# Designing a minibinder against a Paracoccus invasion associated locus B protein

The target is an invasion associated locus B family protein from Paracoccus.

Target sequence: MLKFAPRAAAAAAALAIAASSPVLAQDSTNVVGTEGDWTVFSANSPKECWAVSAPKSTQNLDASGKPKEVTRGDIRLYVAYRPGQSGEVSFSGGYPFAPDSAVEVNIGGNVFKLFTEGESAWTGSPADDAKLVSALRAGSSAVITGRSARGTVTKDTFSLSGITAATNKAQAACK

Starting binder sequence: DPAVEELYELFDRGFEIIEKMDDADDDDRESLKFQLMQVIRDIVYAMRKNGLNSAFFRFLLDFLKKALYSQ

Backbone model:
Amino acid sequence: MLKFAPRAAAAAAALAIAASSPVLAQDSTNVVGTEGDWTVFSANSPKECWAVSAPKSTQNLDASGKPKEVTRGDIRLYVAYRPGQSGEVSFSGGYPFAPDSAVEVNIGGNVFKLFTEGESAWTGSPADDAKLVSALRAGSSAVITGRSARGTVTKDTFSLSGITAATNKAQAACK
Amino acid sequence: DPAVEELYELFDRGFEIIEKMDDADDDDRESLKFQLMQVIRDIVYAMRKNGLNSAFFRFLLDFLKKALYSQ
């Protein structure tokens, strides 16, 4: 038995059109400031604030250590803050990392390992984040090394100039 | 299970961000991409911490990752 229902969906669509207004409040990013080589952003819904930098130099090597030309997406190092949270370090390498590989952050000879997922890398815990943030704030440059499944090795050098002021500003903005 | 509930809330948040990205201007889209990366981070942490590495959760995670990198 086929049931024929009136077009309640059409009536609901007409009411939705009459009742629907453009969304007036759109969540947006605010540039909080720039400190040296680091830029600070804030966002709402959810509330997050971060300091971000791009590398001053990049180096792409084949498996035998020779220079190689590669196309990469955006390369970014982030330190993010959420209300009531300590800093969280993220690295985006602009290419898929080898599965189960580690990314290494070298700050003045101190080496930190980040686990990988796709094009992103993170520390294993909030405690490791705190150690890495402290090292970043104390250092002058960071060299971040990653690799692809095909044996391409990338080395990206970041300036840490301004990172202490930038991370202080990001943390304060998202208190 | 509270860990599974946390994962579903995180996936829901990721899908909401993807929907917002469709209507965002270039500046807001870049911020939303970072926020999506943060949701993906939280999902990965939760899956690793709780041993929740099912094929279904991996499928949902891969969907979010694809959305993040396709922009």
């Amino acid at each position: 038995m086929l049931k024929f229902a009136p077009r309640a969906a059409a009536a609901a669509a007409a009411l939705a059109i009459a009742a629907s207004s453009p969304v007036l409040a759109q969540d947006s990013t605010n540039v909080v400031g720039t400190e040296g080589d680091w830029t600070v952003f804030s966002a709402n819904s959810p509330k997050e604030c971060w300091a971000v930098s791009a590398p001053k130099s990049t180096q792409n090597l084949d498996a035998s250590g020779k220079p190689k030309e590669v196309t990469r997406g955006d390369i970014r190092l982030y330190v993010a803050y959420r209300p009531g949270q300590s800093g969280e370090v993220s690295f985006s390498g602009g290419y898929p990392f080898a599965p189960d590989s580690a990314v290494e952050v070298n700050i003045g000879g101190n080496v930190f390992k980040l686990f990988t997922e796709g094009e992103s890398a993170w520390t294993g815990s909030p405690a490791d984040d705190a150690k890495l943030v402290s090292a970043l704030r104390a250092g002058s440059s960071a060299v971040i090394t990653g690799r692809s499944a095909r044996g391409t090795v990338t080395k990206d050098t970041f300036s840490l100039s301004g990172i202490t002021a930038a991370t202080n500003k990001a943390q304060a903005a998202c208190k | 299970d509270p860990a599974v509930e946390e994962l579903y809330e995180l996936f829901d948040r990721g899908f909401e961000i993807i929907e917002k990205m469709d209507d965002a201007d270039d500046d807001d889209r870049e911020s939303l991409k970072f926020q999506l990366m943060q949701v993906i981070r939280d999902i990965v942490y939760a899956m690793r911490k709780n041993g929740l590495n099912s094929a279904f959760f991996r499928f949902l995670l891969d969907f979010l990752k694809k959305a993040l990198y396709s922009q």

All structures and binding outcomes here were predicted by computation, and none was measured.

## Helices 2 and 3 against the target's strands

The first mutant, R41H in the binder's helix 2, was predicted to weaken binding, so the starting design remained the current lead. Arginine had lain against the target's W122 and formed salt bridges with its E88 and D129, despite the nearby positive charge of target R82. Histidine, shorter and mostly uncharged, kept only the W122 contact. Losing the salt bridges probably accounted for the decline.

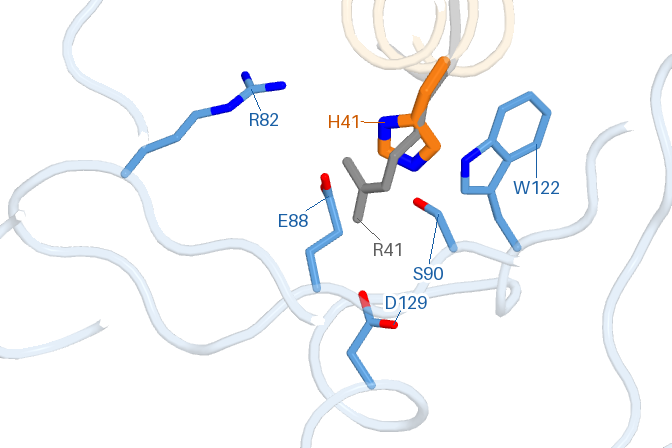
Binder edit R41H near target R82, E88, W122 and D129, with the old side chain gray, the new one orange and target residues blue. Here and below, any dashes link polar atoms that lie close in one sampled model; the text counts only contacts that most of the models share.

L68Y, in helix 3, was predicted to strengthen binding and became the current lead. Leucine had made no lasting contact with the target, whereas tyrosine, longer and tipped with a hydroxyl, hydrogen-bonded to target S92. The binder also resettled: its Y45 traded a hydrogen bond to the backbone of target T123 for one to G124, and its Y69 lost one to the backbone of target E119. The new bond to S92 plausibly drove the gain, though the repositioning may have contributed.

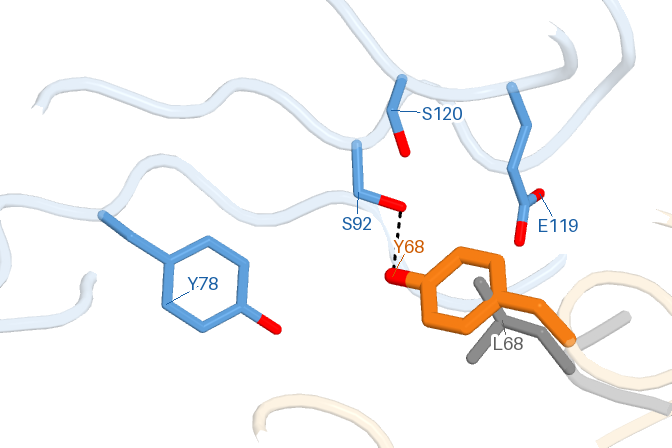
Binder edit L68Y with target Y78, S92, E119 and S120.

The next mutant added Q35R in helix 2. It was predicted to improve binding and took over as the current lead. Glutamine had only grazed target T29 and A43. Arginine lay along the target's A43, P46 and W50, hydrogen-bonded to the backbone of N44, S45 and P46, and formed a salt bridge with E48.

Arginine suits such a site because its long stem can cover nonpolar surface while its charged tip donates hydrogen bonds. These gains apparently outweighed what was lost as the binder shifted, including the salt bridge from its K33 to target D74.

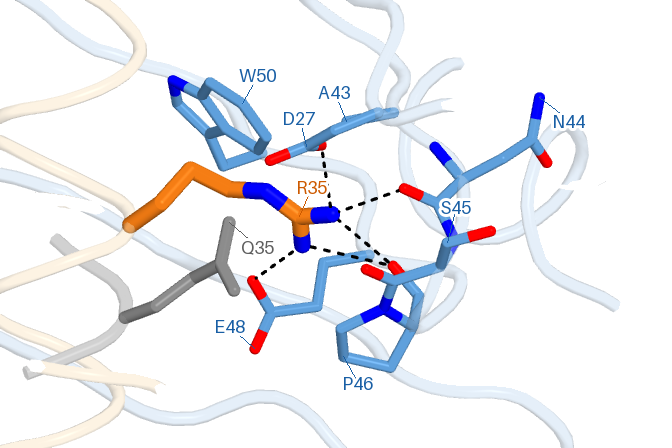
Binder edit Q35R with target A43, N44, S45, P46, E48 and W50.

Together, K20Q in helix 1, I40M in helix 2 and Y69A in helix 3 were predicted to strengthen binding, and all were carried into the current lead. Binder Q20 gave up the lysine's salt bridge with target D27, M40 only brushed target S120 and W122, and A69 lost most of the tyrosine's contact with target P96 and E119.

Those local changes did not explain the gain. It may have arisen nearby, where binder M37 now met target W122 and binder Q38 hydrogen-bonded to target S90, although binder R35 and Y45 each lost some contact. No single edit could be credited.

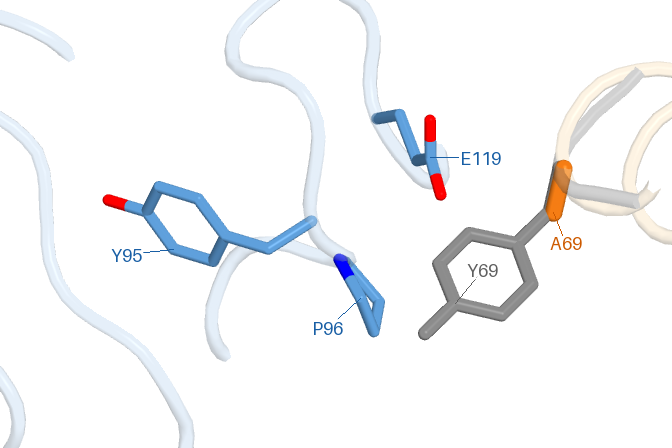
Binder edit Y69A with target Y95, P96 and E119.

## Along helix 2

Q38M was predicted to leave binding about the same, and the current lead stayed in place. Glutamine had hydrogen-bonded to target E48, E88 and S90. Methionine lost those bonds but rested against target E48 and A80. Polar groups must shed water to pair at an interface, so their net benefit can be small, and nonpolar contact may have made up the difference.

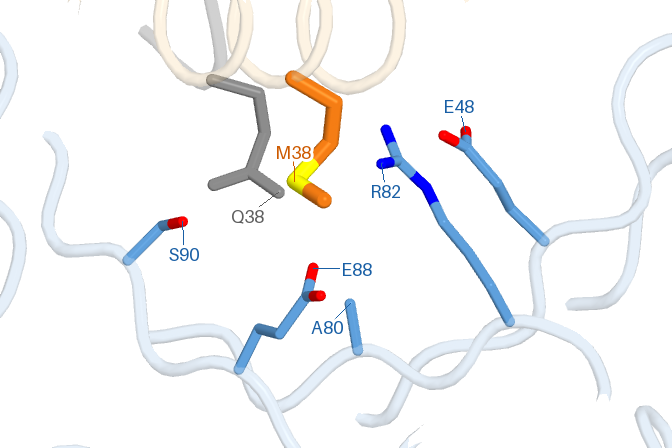
Binder edit Q38M with target E48, A80, E88 and S90.

Predicted binding hardly moved with D28E, which was not kept. The edit lengthened an acidic side chain in helix 2 without altering its charge, and neither version engaged the target.

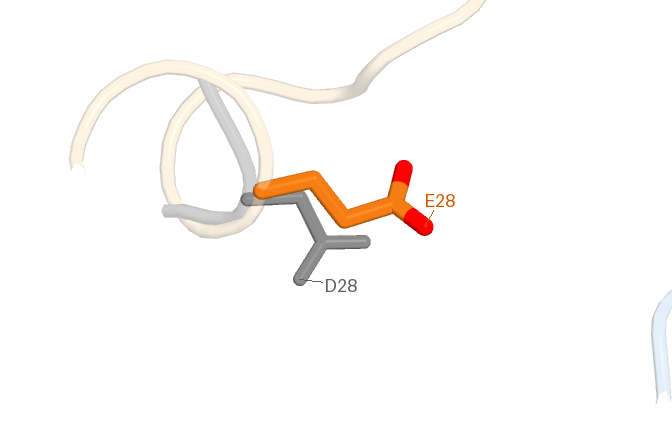
Binder edit D28E, with no target residue near enough to draw.

S31G was also predicted to make little difference and was set aside. Serine had rested against target T29 and W50, which glycine only skimmed. That small contact seemed dispensable, although glycine generally makes a helix less stable.

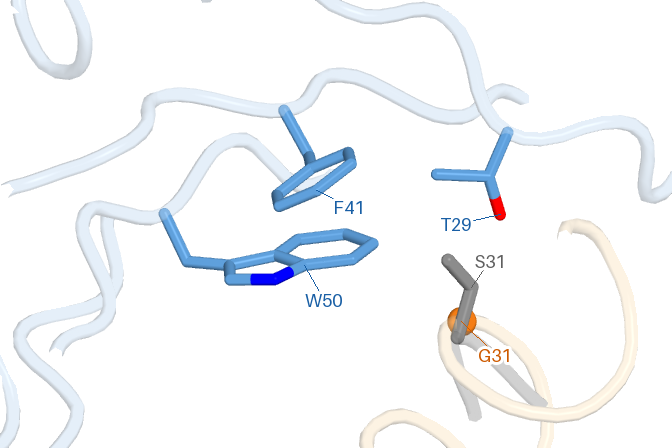
Binder edit S31G with target T29, F41 and W50.

A mutant combining F34A and M40Q in helix 2 with Y68H in helix 3 was predicted to impair binding severely and was dropped. Phenylalanine had covered target W50, Y78 and A80. Alanine still touched W50 and Y78, but offered far less surface. Binder H68 lost the tyrosine's hydrogen bond to target S92 and its contact with E119, while binder Q40 settled against target W122.

The binder moved as well, and its Q38 lost hydrogen bonds to target E48 and S90. Removing the phenylalanine and tyrosine rings was the likely cause of the decline, but the edits were not tested separately.

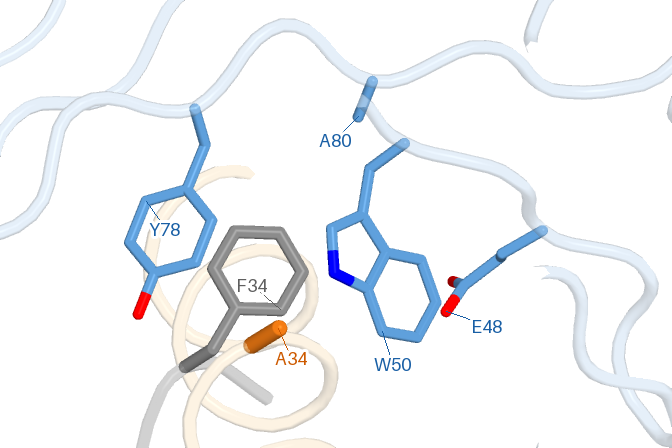
Binder edit F34A with target E48, W50, Y78 and A80.

## Helix 1 and the surface around the target's W122

With V4L in helix 1, binding was predicted to stay much as it was, so the edit was not adopted. Neither valine nor leucine had a stable contact with the target. Binder Q38 lost its hydrogen bond to target E48, at no evident cost.

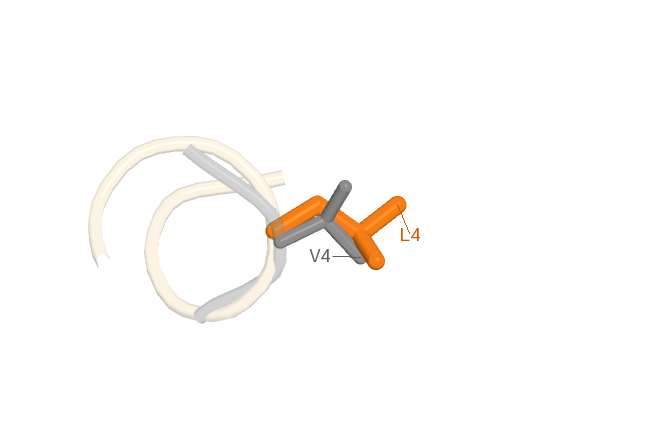
Binder edit V4L, with the old binder overlaid on the new pose and no target residue within drawing range.

R41K in helix 2, joined by F59E and L60Q in helix 3, was predicted to have little net effect, and the current lead was retained. Lysine kept the salt bridge with target E88 and the contact with W122. It lost the bridge to target D129, but also avoided the close approach to positively charged R82. Binder positions 59 and 60 did not engage the target before or after.

The binder shifted, and its Q38 lost the hydrogen bond to target E88. Set beside R41H, this mutant suggested that a positive charge reaching E88 mattered more than arginine itself.

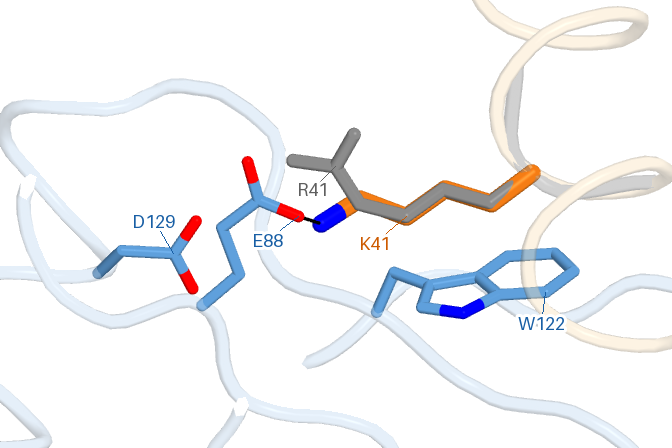
Binder edit R41K with target E88, W122 and D129, the old binder overlaid on the new pose.

Y8E, in helix 1, was predicted neither to strengthen nor to weaken binding appreciably and was not kept. Swapping an aromatic ring for an acid is a drastic change, but neither held any contact with the target. Binder Q38 again lost its bond to target E48.

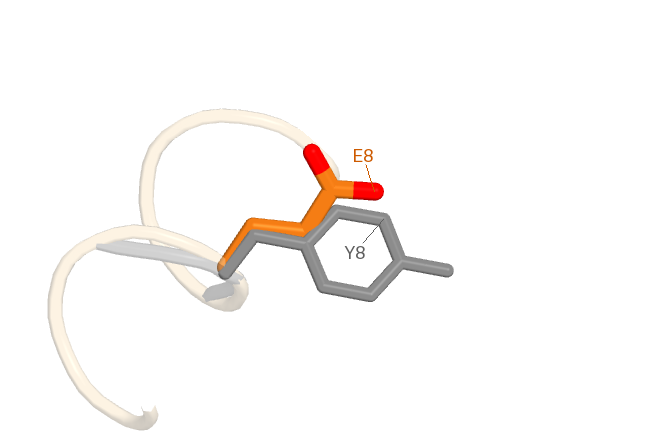
Binder edit Y8E, with the old binder overlaid on the new pose and no target residue close enough to show.

Three helix 2 edits, M40I, R41K and R48W, were together predicted to weaken binding and were discarded. Binder K41 again held target E88 and W122 without bridging to D129. Binder I40 lost the methionine's light touch on target S120 and W122, and W48 lost the arginine's contact with target F115.

As the binder repositioned, its M37 left target W122 and its Q38 lost bonds to target E88 and S90, although its R13, S31 and R35 gained contacts. Because R41K had been tolerated in another combination, suspicion fell on M40I, R48W or their interplay with the lysine.

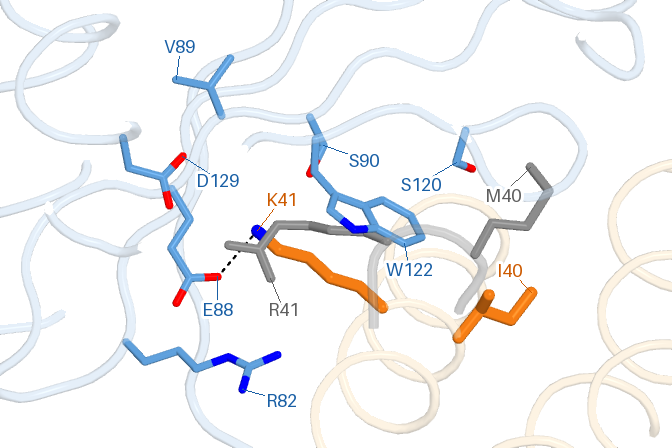
Binder edits R41K and M40I with target R82, E88, S120, W122 and D129.

## Helix 3 and the loop before it

S54K, in the loop between helices 2 and 3, left predicted binding essentially unchanged and was not carried forward. Neither serine nor lysine contacted the target, so the added charge had no partner there.

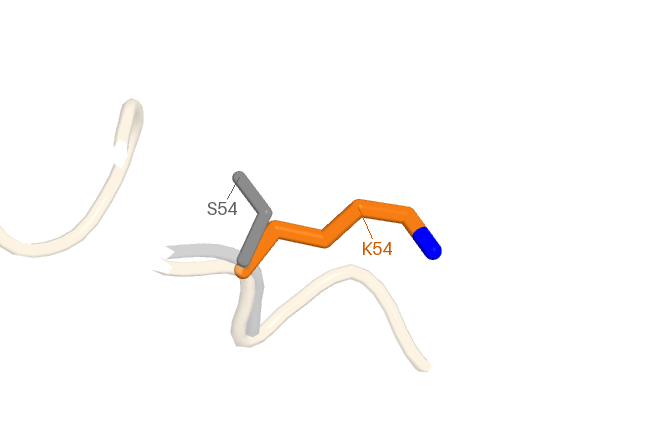
Binder edit S54K, with the old binder overlaid on the new pose and no target residue near enough to appear.

Reversing a charge in helix 3 with K66E was predicted to have little effect on binding, and the current lead stood. Neighboring binder K65 formed a salt bridge with target E117, but position 66 engaged nothing on the target with either charge. Adjacent residues in a helix point about 100 degrees apart, so their roles can differ sharply.

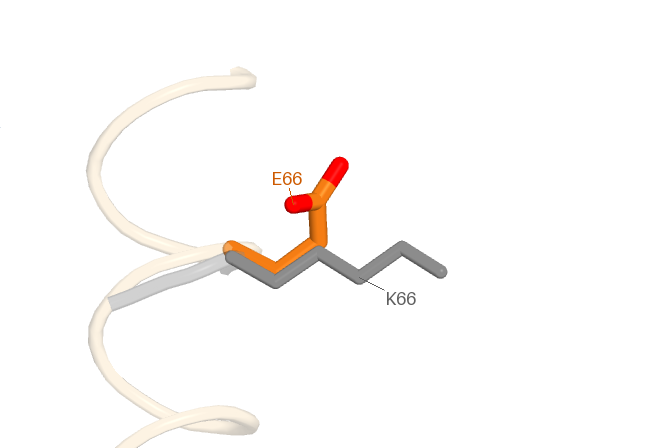
Binder edit K66E, with no target residue within drawing range.

L61K, also in helix 3, was predicted to impair binding and was rejected. Leucine had lain against target E117, and lysine made no lasting contact there despite its complementary charge. Glutamate has a nonpolar stem as well as an acidic tip, and leucine may have been useful for covering that stem.

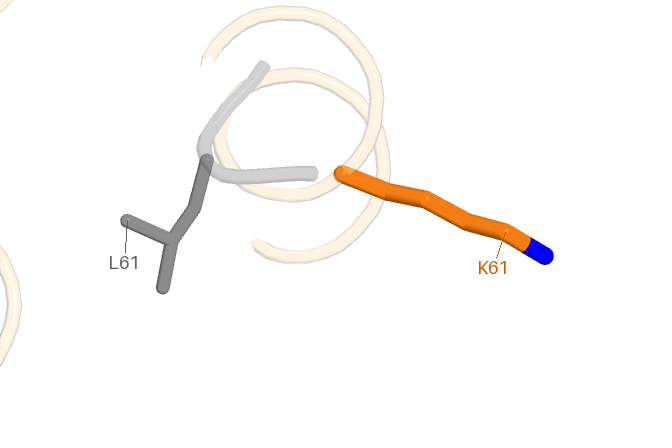
Binder edit L61K, with the old binder overlaid on the new pose and no target residue close enough to draw.

## Around the target's E88 and its N-terminal segment

The helix 2 mutant R41I was predicted to weaken binding, leaving the current lead in place. Like histidine, isoleucine touched target W122 but could not preserve the salt bridges with E88 and D129. The binder shifted, its M37 losing target S90 and W122 while its K33 regained the bridge to target D74. The result supported the inference that position 41 needed a positive charge as well as contact with the tryptophan.

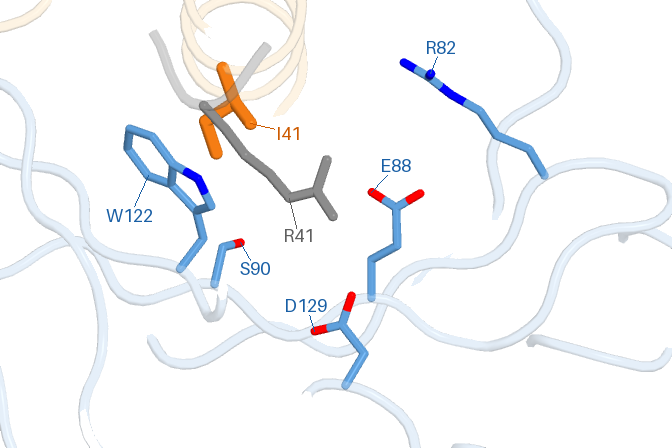
Binder edit R41I with target R82, E88, W122 and D129.

For Q20L in helix 1, binding was predicted to be roughly unaltered, and the edit was not taken up. Glutamine had grazed target Q26 and D27, whereas leucine leaned against target L24. This hydrophobic pairing brought no clear benefit, perhaps because it lay at the edge of the interface.

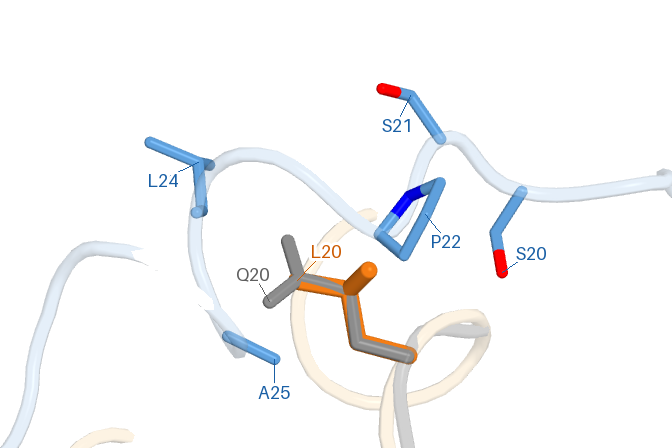
Binder edit Q20L with target P22, L24 and A25, the old binder overlaid on the new pose.

Q38Y, in helix 2, was predicted to bind about as well as the current lead and did not replace it. Tyrosine spread across target E48, A80, R82 and E88 and hydrogen-bonded to R82 and E88. It gave up the glutamine's bonds to target E48 and S90, and binder R35 lost its packing against target P46. As with methionine, gains and losses seemed to cancel.

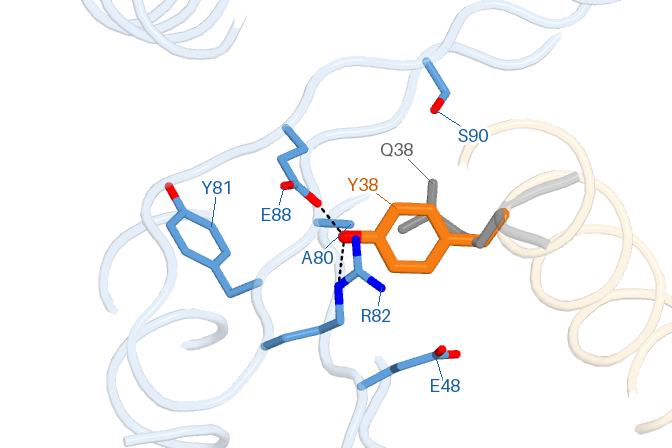
Binder edit Q38Y with target E48, A80, R82, E88 and S90.

## The interface as a whole

The best design carried K20Q, Q35R, I40M, L68Y and Y69A. It was predicted to bind far better than the starting design, and its interface was modelled with confidence.

Final binder sequence: DPAVEELYELFDRGFEIIEQMDDADDDDRESLKFRLMQVMRDIVYAMRKNGLNSAFFRFLLDFLKKAYASQ

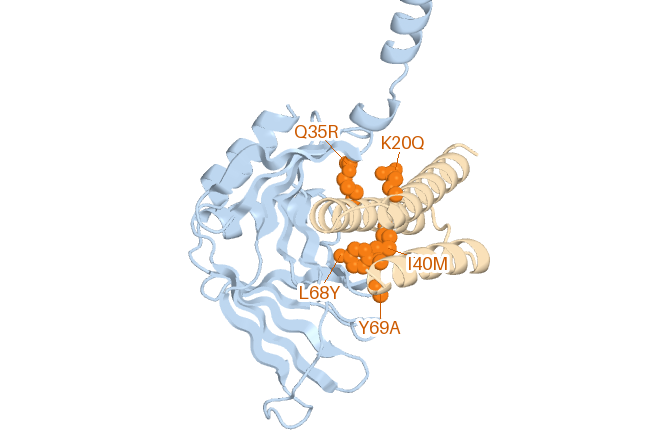
The whole final complex, with the target pale blue, the binder pale orange and side chains that differ from the start as orange spheres.

The predictions favor a binder that lays helix 2 across the target's strands, with support from helix 3. The best-supported choices are arginine at binder position 35, reaching target E48 and the N44 to P46 backbone, and a long, positively charged side chain at 41, pairing with target E88 beside W122. In helix 3, they favor tyrosine at 68 to reach target S92, and leucine at 61 against target E117.

Binder F34 over target W50 and Y78, M40 near target W122, and R48 against target F115 also look worth keeping, though they were changed only in combinations. Binder M37, D42, V44, Y45, R58 and K65 contribute contacts but were never varied. Position 38 accepts glutamine, methionine or tyrosine, and the tested edits away from the interface offer no predicted gain.

The predictions argue against histidine or isoleucine at binder position 41, lysine at 61, and combinations that shrink the aromatic side chains at 34 and 68. Overall, they favor side chains that cover the target's aromatic surface and place positive charges or hydrogen-bond donors where these can reach a partner.